Side-chain replacements in a minibinder against a DUF6894 domain-containing protein

The target was a DUF6894 domain-containing protein from Methylobacterium.

Target sequence: MPRFFFDIHDGQFLPDTDGTECADLDAARREAMISLPEIARWIIPRDGDNQAFTVLVRDEGGTVVYTATLTFAGLRLDGAAVAEPSPAG

Starting minibinder sequence: SNFYRFENKNIELRGVKLGNFLLVHAILKDLSEERVKEIIEIILRKVKEWVKGDAKIELSVDGDVVVVDVKLSSGKIKFSKESFEELVKELLN

Co-folded model of the target and the binder:
Amino acid sequence: MPRFFFDIHDGQFLPDTDGTECADLDAARREAMISLPEIARWIIPRDGDNQAFTVLVRDEGGTVVYTATLTFAGLRLDGAAVAEPSPAG
Amino acid sequence: SNFYRFENKNIELRGVKLGNFLLVHAILKDLSEERVKEIIEIILRKVKEWVKGDAKIELSVDGDVVVVDVKLSSGKIKFSKESFEELVKELLN
């Protein structure tokens, strides 16, 4: 089976040095589609409002053949009037 | 495939590897504080055993959720269906 390499960018570059055997590019694409959201699910609540996870899928020749990015951008809305409860009294 | 899952009434365990990134997480339900600490120690030890090289390993605990993630800078992560099943077996013992 062909071997594909899944390089990750999440603010730092994490190259894949071992790779994974996948039947074809569609299989490698599905691997990224399954794994990337699972990683993001747990990292976003831990690391905060501004996260971007990019995978670059390379074939054995070193050519990037697929890329996917998952982003989360949260913003607290400052200046929105929220009535604070009065102190009990 | 690089994603494995186990669940019973007390433990939901998931492991995912993509390239040189590995994430193992557990949701722990209705367990004593002592048992939770044992589970965390087992997960961390097994994850460290899988890492053959230089890696940043980070443990995070928030309520019932335990997350261990690995970013490998050199070497290999030996993560497979078999290694995940060994972790499950140790957690059930």

Every structure and every effect on binding described here was predicted by computation, and none was measured.

The first trial put methionine in place of binder Asp69, and the variant came out far behind the starting design in the prediction. From the fifth strand, the aspartate had formed a salt bridge with Arg46 on a target helix. The variant could not be placed reliably on the target, so its contacts were unknown, but the loss of a negative partner for the arginine was a likely cause.

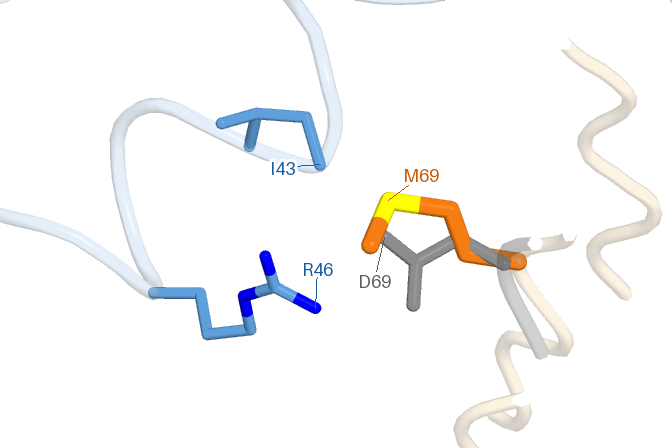
Methionine (orange) in place of binder Asp69 (gray), with target Ile43 and Arg46 in blue. The close-ups each come from a single predicted structure, whose polar contacts are dashed; the discussion ignores those that don't recur across predictions.

Phenylalanine in place of binder Val67, on the same strand, was also strongly disfavored by the calculation. The valine had rested against target Trp42. No dependable complex emerged with phenylalanine, possibly because a rigid aromatic ring could not fit where a small branched side chain had met the tryptophan.

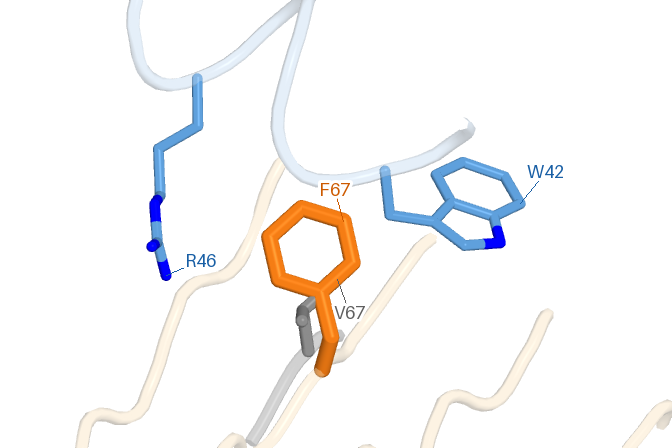
Phenylalanine in place of binder Val67, beside target Trp42 and Arg46.

With valine in place of Ser1, at the binder's amino terminus, the design fell far behind in the prediction. The serine had only grazed target Glu31, yet the variant had no trustworthy binding arrangement. So marginal a contact did not explain the result.

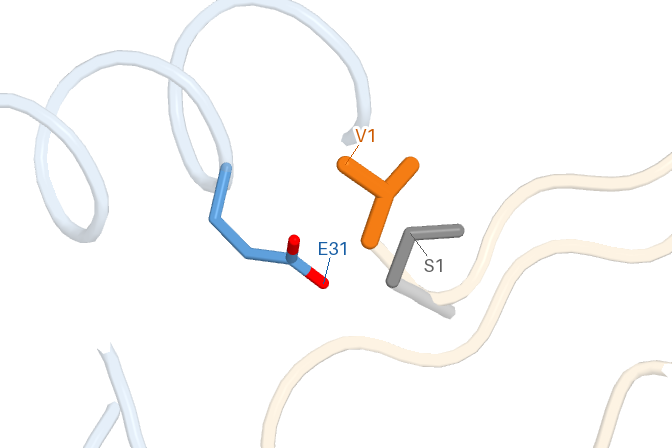
Valine in place of binder Ser1, near target Glu31.

The calculation disfavored phenylalanine in place of Val65, on the binder's fifth strand. Both side chains lay against target Trp42, and binder Leu18 even gained a contact with target Leu36. The contacts therefore showed no clear cause, although the larger ring may have fitted the tryptophan less comfortably.

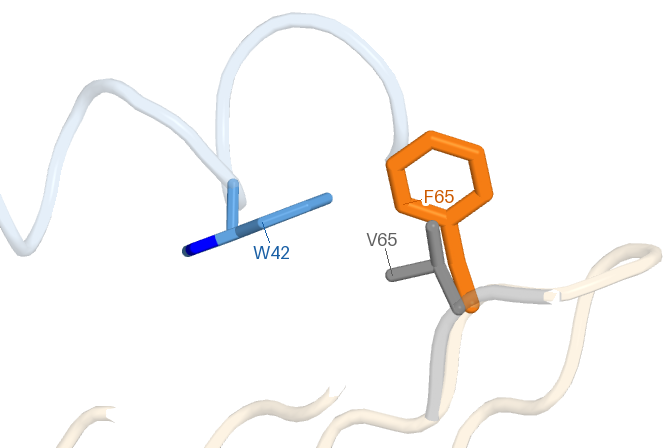
Phenylalanine in place of binder Val65, with target Trp42.

Lysine in place of Asn20, in a binder loop, came out far behind in the prediction. The asparagine had leaned on target Leu14 while hydrogen bonding to Thr17 and the backbone of Pro15 in the same target loop. The variant's position on the target was uncertain. A short amide can both donate and accept hydrogen bonds, and a long, flexible amine probably could not reproduce that arrangement.

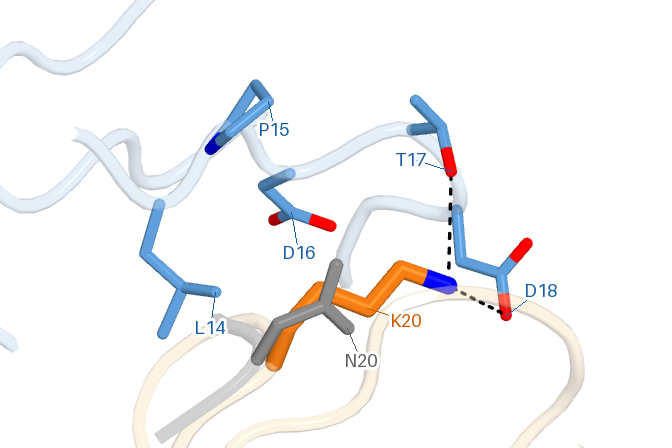
Lysine in place of binder Asn20, along target residues Leu14 to Asp18.

The next trial, lysine in place of Val16 on the binder's second strand, was disfavored by the calculation. Valine had nestled against target Ser35 and Glu38, whereas lysine formed salt bridges with target Glu31 and Glu38. The binder shifted, gaining contacts that included a salt bridge from its Lys17 to target Asp18, while its Phe3 came away from target Ile34 and Glu38. The new charge pairs apparently did not repay the disturbed packing.

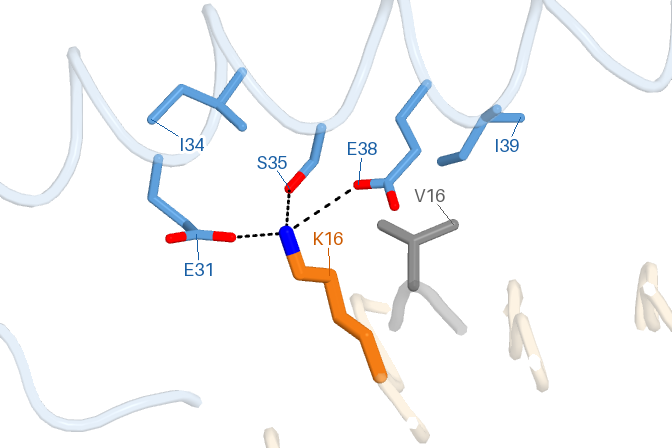
Lysine in place of binder Val16, with target Glu31, Ile34, Ser35, Glu38 and Ile39.

Tyrosine in place of Phe21, on the binder's third strand, came out ahead of the starting design in the prediction. Either ring sat against target Ile8, Leu14 and Ile39. The added hydroxyl may have suited a partly exposed edge of this hydrophobic patch, but no new contact accounted for the gain. Tyr21 was carried forward, and this variant became the current lead.

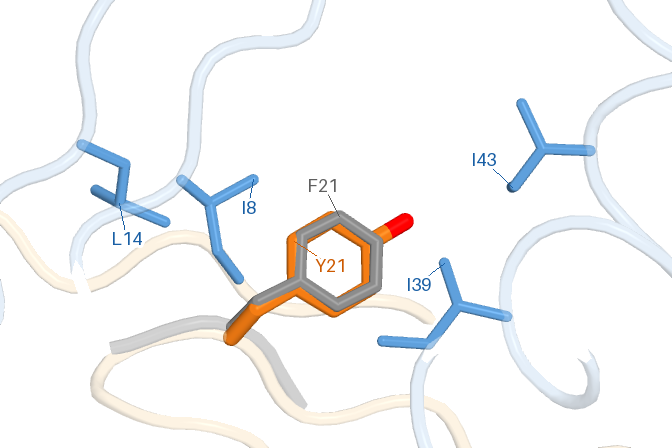
Tyrosine in place of binder Phe21, among target Ile8, Leu14, Ile39 and Ile43.

Arginine in place of Lys76, in a binder loop, ran about level with the current lead and was not kept. The lysine had lain against target Asp18 and formed a salt bridge with it, while the arginine scarcely reached that residue. This suggested that the bridge contributed little, as is common for charge pairs exposed to water.

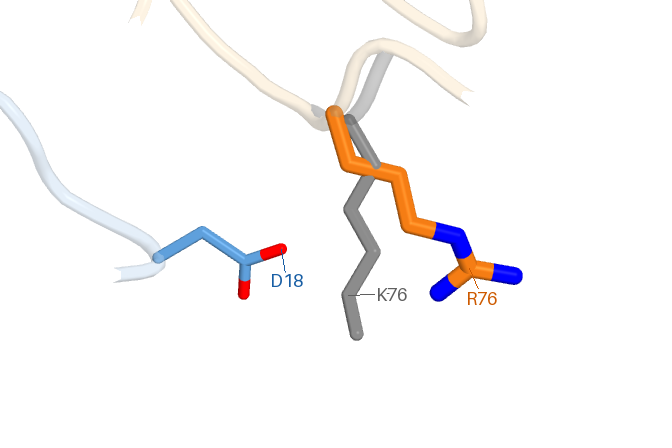
Arginine in place of binder Lys76, near target Asp18.

The calculation strongly disfavored asparagine in place of the neighboring binder residue, Gly75. The glycine had only brushed target Thr17, and the asparagine made no lasting target contact. Elsewhere, binder Asn20 lost its hydrogen bond to target Thr17, binder Leu23 its packing against target Ile43, and binder Lys76 its bridge to target Asp18. Glycine permits unusually flexible backbone geometry, so its role here may have been to shape the loop.

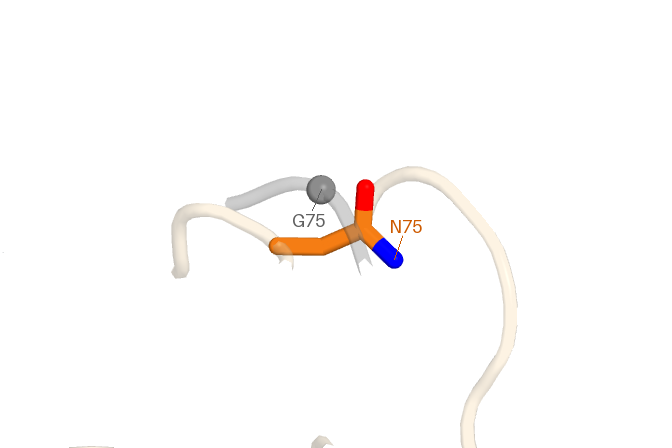
Asparagine in place of binder Gly75, with no target residue near enough to be drawn.

Arginine in place of Leu72, on the binder's fifth strand, came out behind the current lead in the prediction. Leucine had made only glancing contact with target Leu14, and arginine found no consistent partner. Binder Asn20 lost its hold on target Leu14 and Thr17, and binder Tyr21 parted from target Ile8. The leucine may thus have supported these interface residues from within the binder.

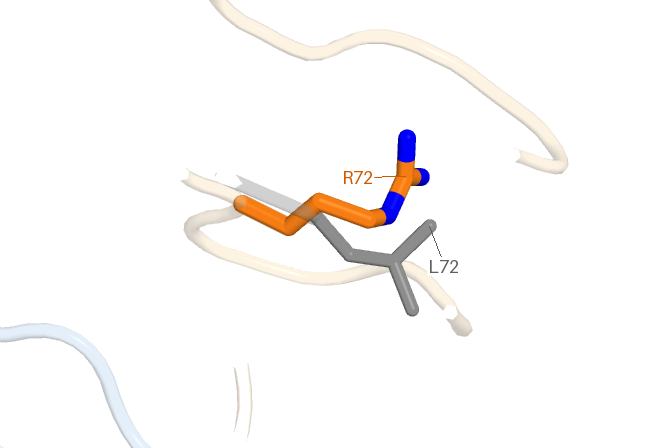
Arginine in place of binder Leu72, with no target residue close enough to appear.

Threonine in place of binder Asp69 was heavily disfavored by the calculation. The salt bridge with target Arg46 gave way to faint contacts with target Ile43 and Arg46, and binder Asn20 lost its hydrogen bond to target Thr17. A small polar residue had now fared as poorly here as the hydrophobic methionine, which pointed to the negative charge as the important feature.

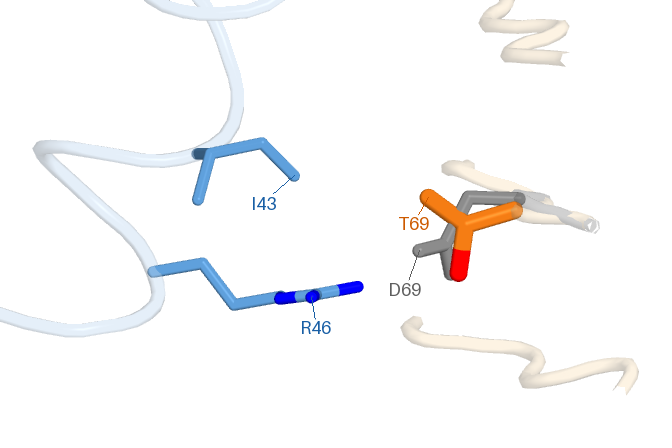
Threonine in place of binder Asp69, with target Ile43 and Arg46.

Lysine in place of Leu23, on the binder's third strand, left the prediction essentially unchanged. Leucine had packed against target Ile39, Trp42 and Ile43. Lysine kept the isoleucine contacts and hydrogen bonded to the target backbone at Glu38, Ile39 and Arg41, while binder His25 gained contact with target Arg41. Its hydrocarbon stem and polar tip together seemed to make an even exchange for leucine, which stayed in the current lead.

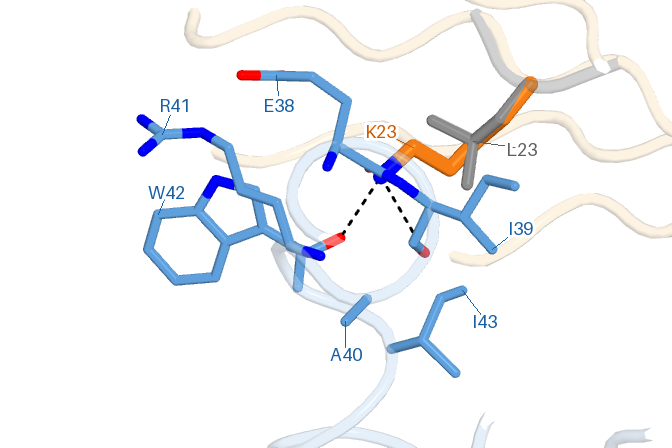
Lysine in place of binder Leu23, alongside target residues Glu38 to Ile43.

Lysine in place of binder Asn20 was tried again, now with Tyr21 present, and came out behind in the prediction. This time its contacts could be read: it lay against target Asp16 and Thr17, hydrogen bonded to Thr17 and formed a salt bridge with target Asp18. However, the asparagine's contacts with target Leu14 and the Pro15 backbone were gone, and binder Lys76 lost its own bridge to Asp18. The lysine seemed to have displaced an existing charge pair while giving up a close fit to the loop.

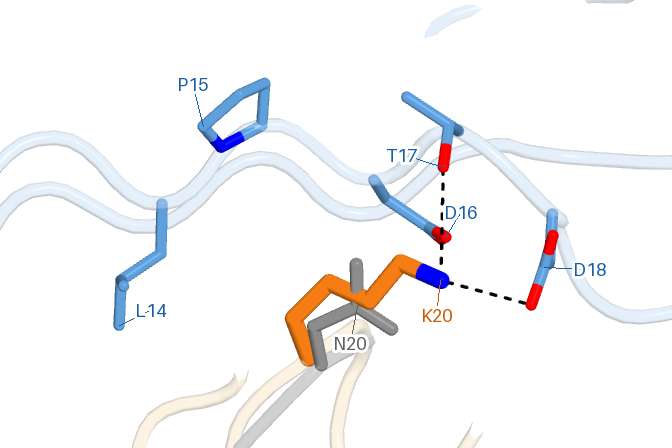
Lysine in place of binder Asn20, with target Leu14, Pro15, Asp16, Thr17 and Asp18.

The calculation neither favored nor disfavored tryptophan in place of His25, on the binder's third strand. Histidine had both packed against and hydrogen bonded to target Trp42, whereas tryptophan retained only the packing. Either the hydrogen bond was worth little or the larger ring made up for it. The replacement was not kept.

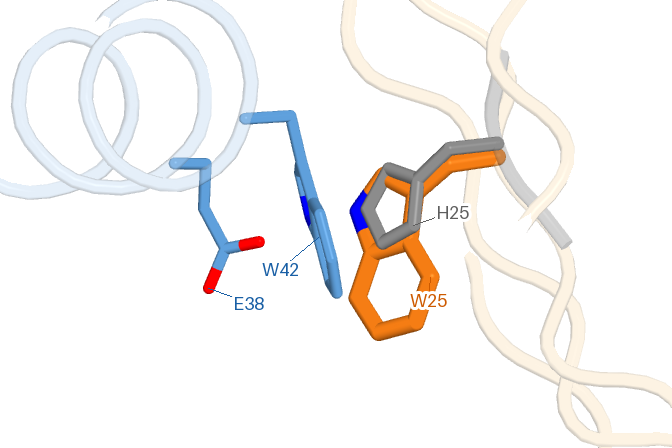
Tryptophan in place of binder His25, beside target Glu38 and Trp42.

With valine in place of Phe3, on the binder's first strand, the design came out ahead in the prediction. Phenylalanine had rested on target Ile34 and Glu38, while valine only skimmed target Ile34 and Ser35. The reduced contact did not itself explain the gain, although valine suits a strand and may have been easier to accommodate beside the target helix. Val3 joined Tyr21 in the current lead.

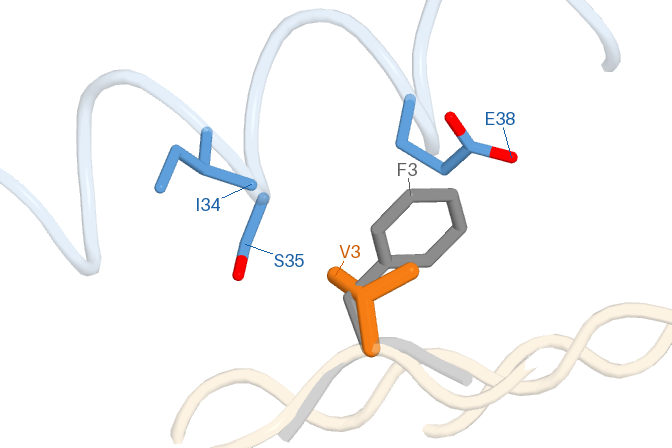
Valine in place of binder Phe3, with target Ile34, Ser35 and Glu38.

Glycine in place of binder His25 was strongly favored by the calculation. It gave up the histidine's hydrogen bond and packing with target Trp42, leaving only a light touch, and binder Leu23 lost contact with target Ile39. In return, binder Val3 settled against target Ile34, binder Arg14 packed against target Glu38, and binder Glu12 formed a salt bridge with target Arg41. Removing the ring may have let the sheet sit better against the helix, which exchanging one ring for another had not done. Gly25 was carried into the current lead.

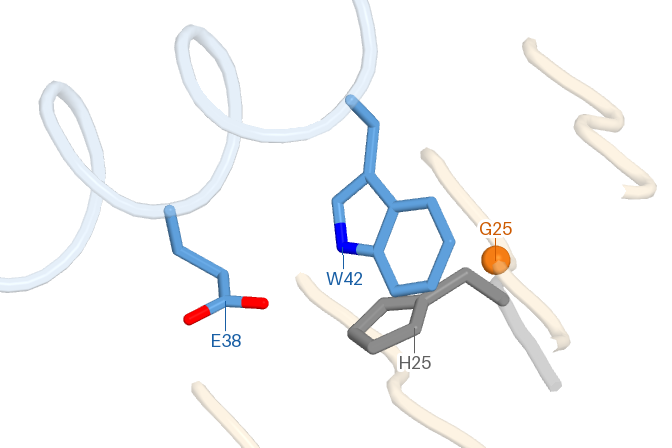
Glycine in place of binder His25, near target Glu38 and Trp42.

Serine in place of Arg14, on the binder's second strand, came out about even in the prediction and was not retained. Arginine had lain against target Glu38 and Trp42, with its charge close to the like charge of target Arg41. Serine kept the Trp42 contact and hydrogen bonded to Glu38 and Arg41. Meanwhile binder Arg5 formed a salt bridge with Glu38 and approached Arg41, so the electrostatic balance may have changed little.

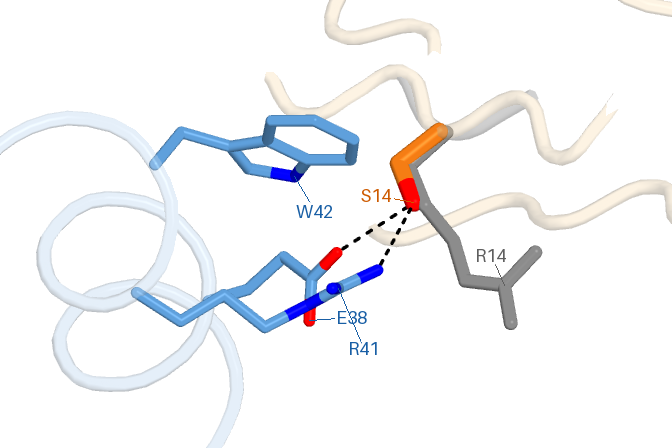
Serine in place of binder Arg14, with target Glu38, Arg41 and Trp42.

Threonine in place of binder Val3 made no appreciable difference to the prediction. Valine by then packed against target Ile34 and Glu38, and threonine kept only the Ile34 contact, while binder Arg14 no longer lay close to target Arg41. The two side chains share a small branched shape, which appeared to matter more than polarity. Valine was retained.

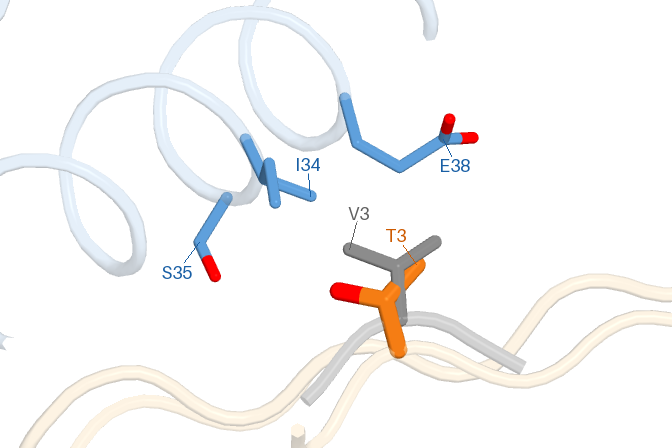
Threonine in place of binder Val3, beside target Ile34, Ser35 and Glu38.

The best design overall carried valine in place of Phe3, tyrosine in place of Phe21 and glycine in place of His25. It came out far ahead of the starting design in the prediction, and its interface was modelled with confidence.

Final sequence: SNVYRFENKNIELRGVKLGNYLLVGAILKDLSEERVKEIIEIILRKVKEWVKGDAKIELSVDGDVVVVDVKLSSGKIKFSKESFEELVKELLN

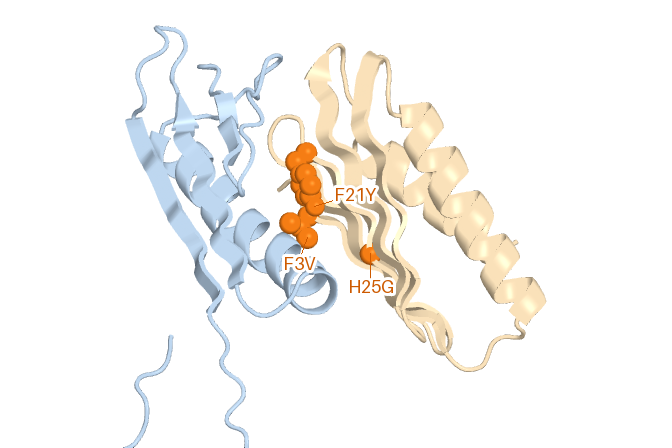
The whole final complex, with the target in pale blue, the binder in pale orange and the side chains that differ from the start as orange spheres.

Taken together, the predictions favored a binder sheet with a mainly hydrophobic face. Binder Leu18 and Tyr21 covered the target patch formed by Phe6, Ile8, Leu14, Leu36 and Ile39, with tyrosine preferred to phenylalanine at position 21. Binder Leu23, Ile27, Val65 and Val67 surrounded target Trp42. Along the target helix, compact side chains generally did best: valine or threonine at binder position 3, valine at 16, 65 and 67, and above all glycine at 25.

Among the polar contacts, the calculation favored aspartate at binder position 69, opposite target Arg46, and asparagine at 20, against the target loop from Leu14 to Thr17. It tolerated serine at binder position 14, lysine at 23 and arginine at 76. The binder replacements it disfavored were neutral residues at 69, phenylalanine at 65 or 67, and lysine at 16 or 20, even where new salt bridges formed. It also favored keeping binder Ser1, Leu72 and Gly75, although they hardly met the target.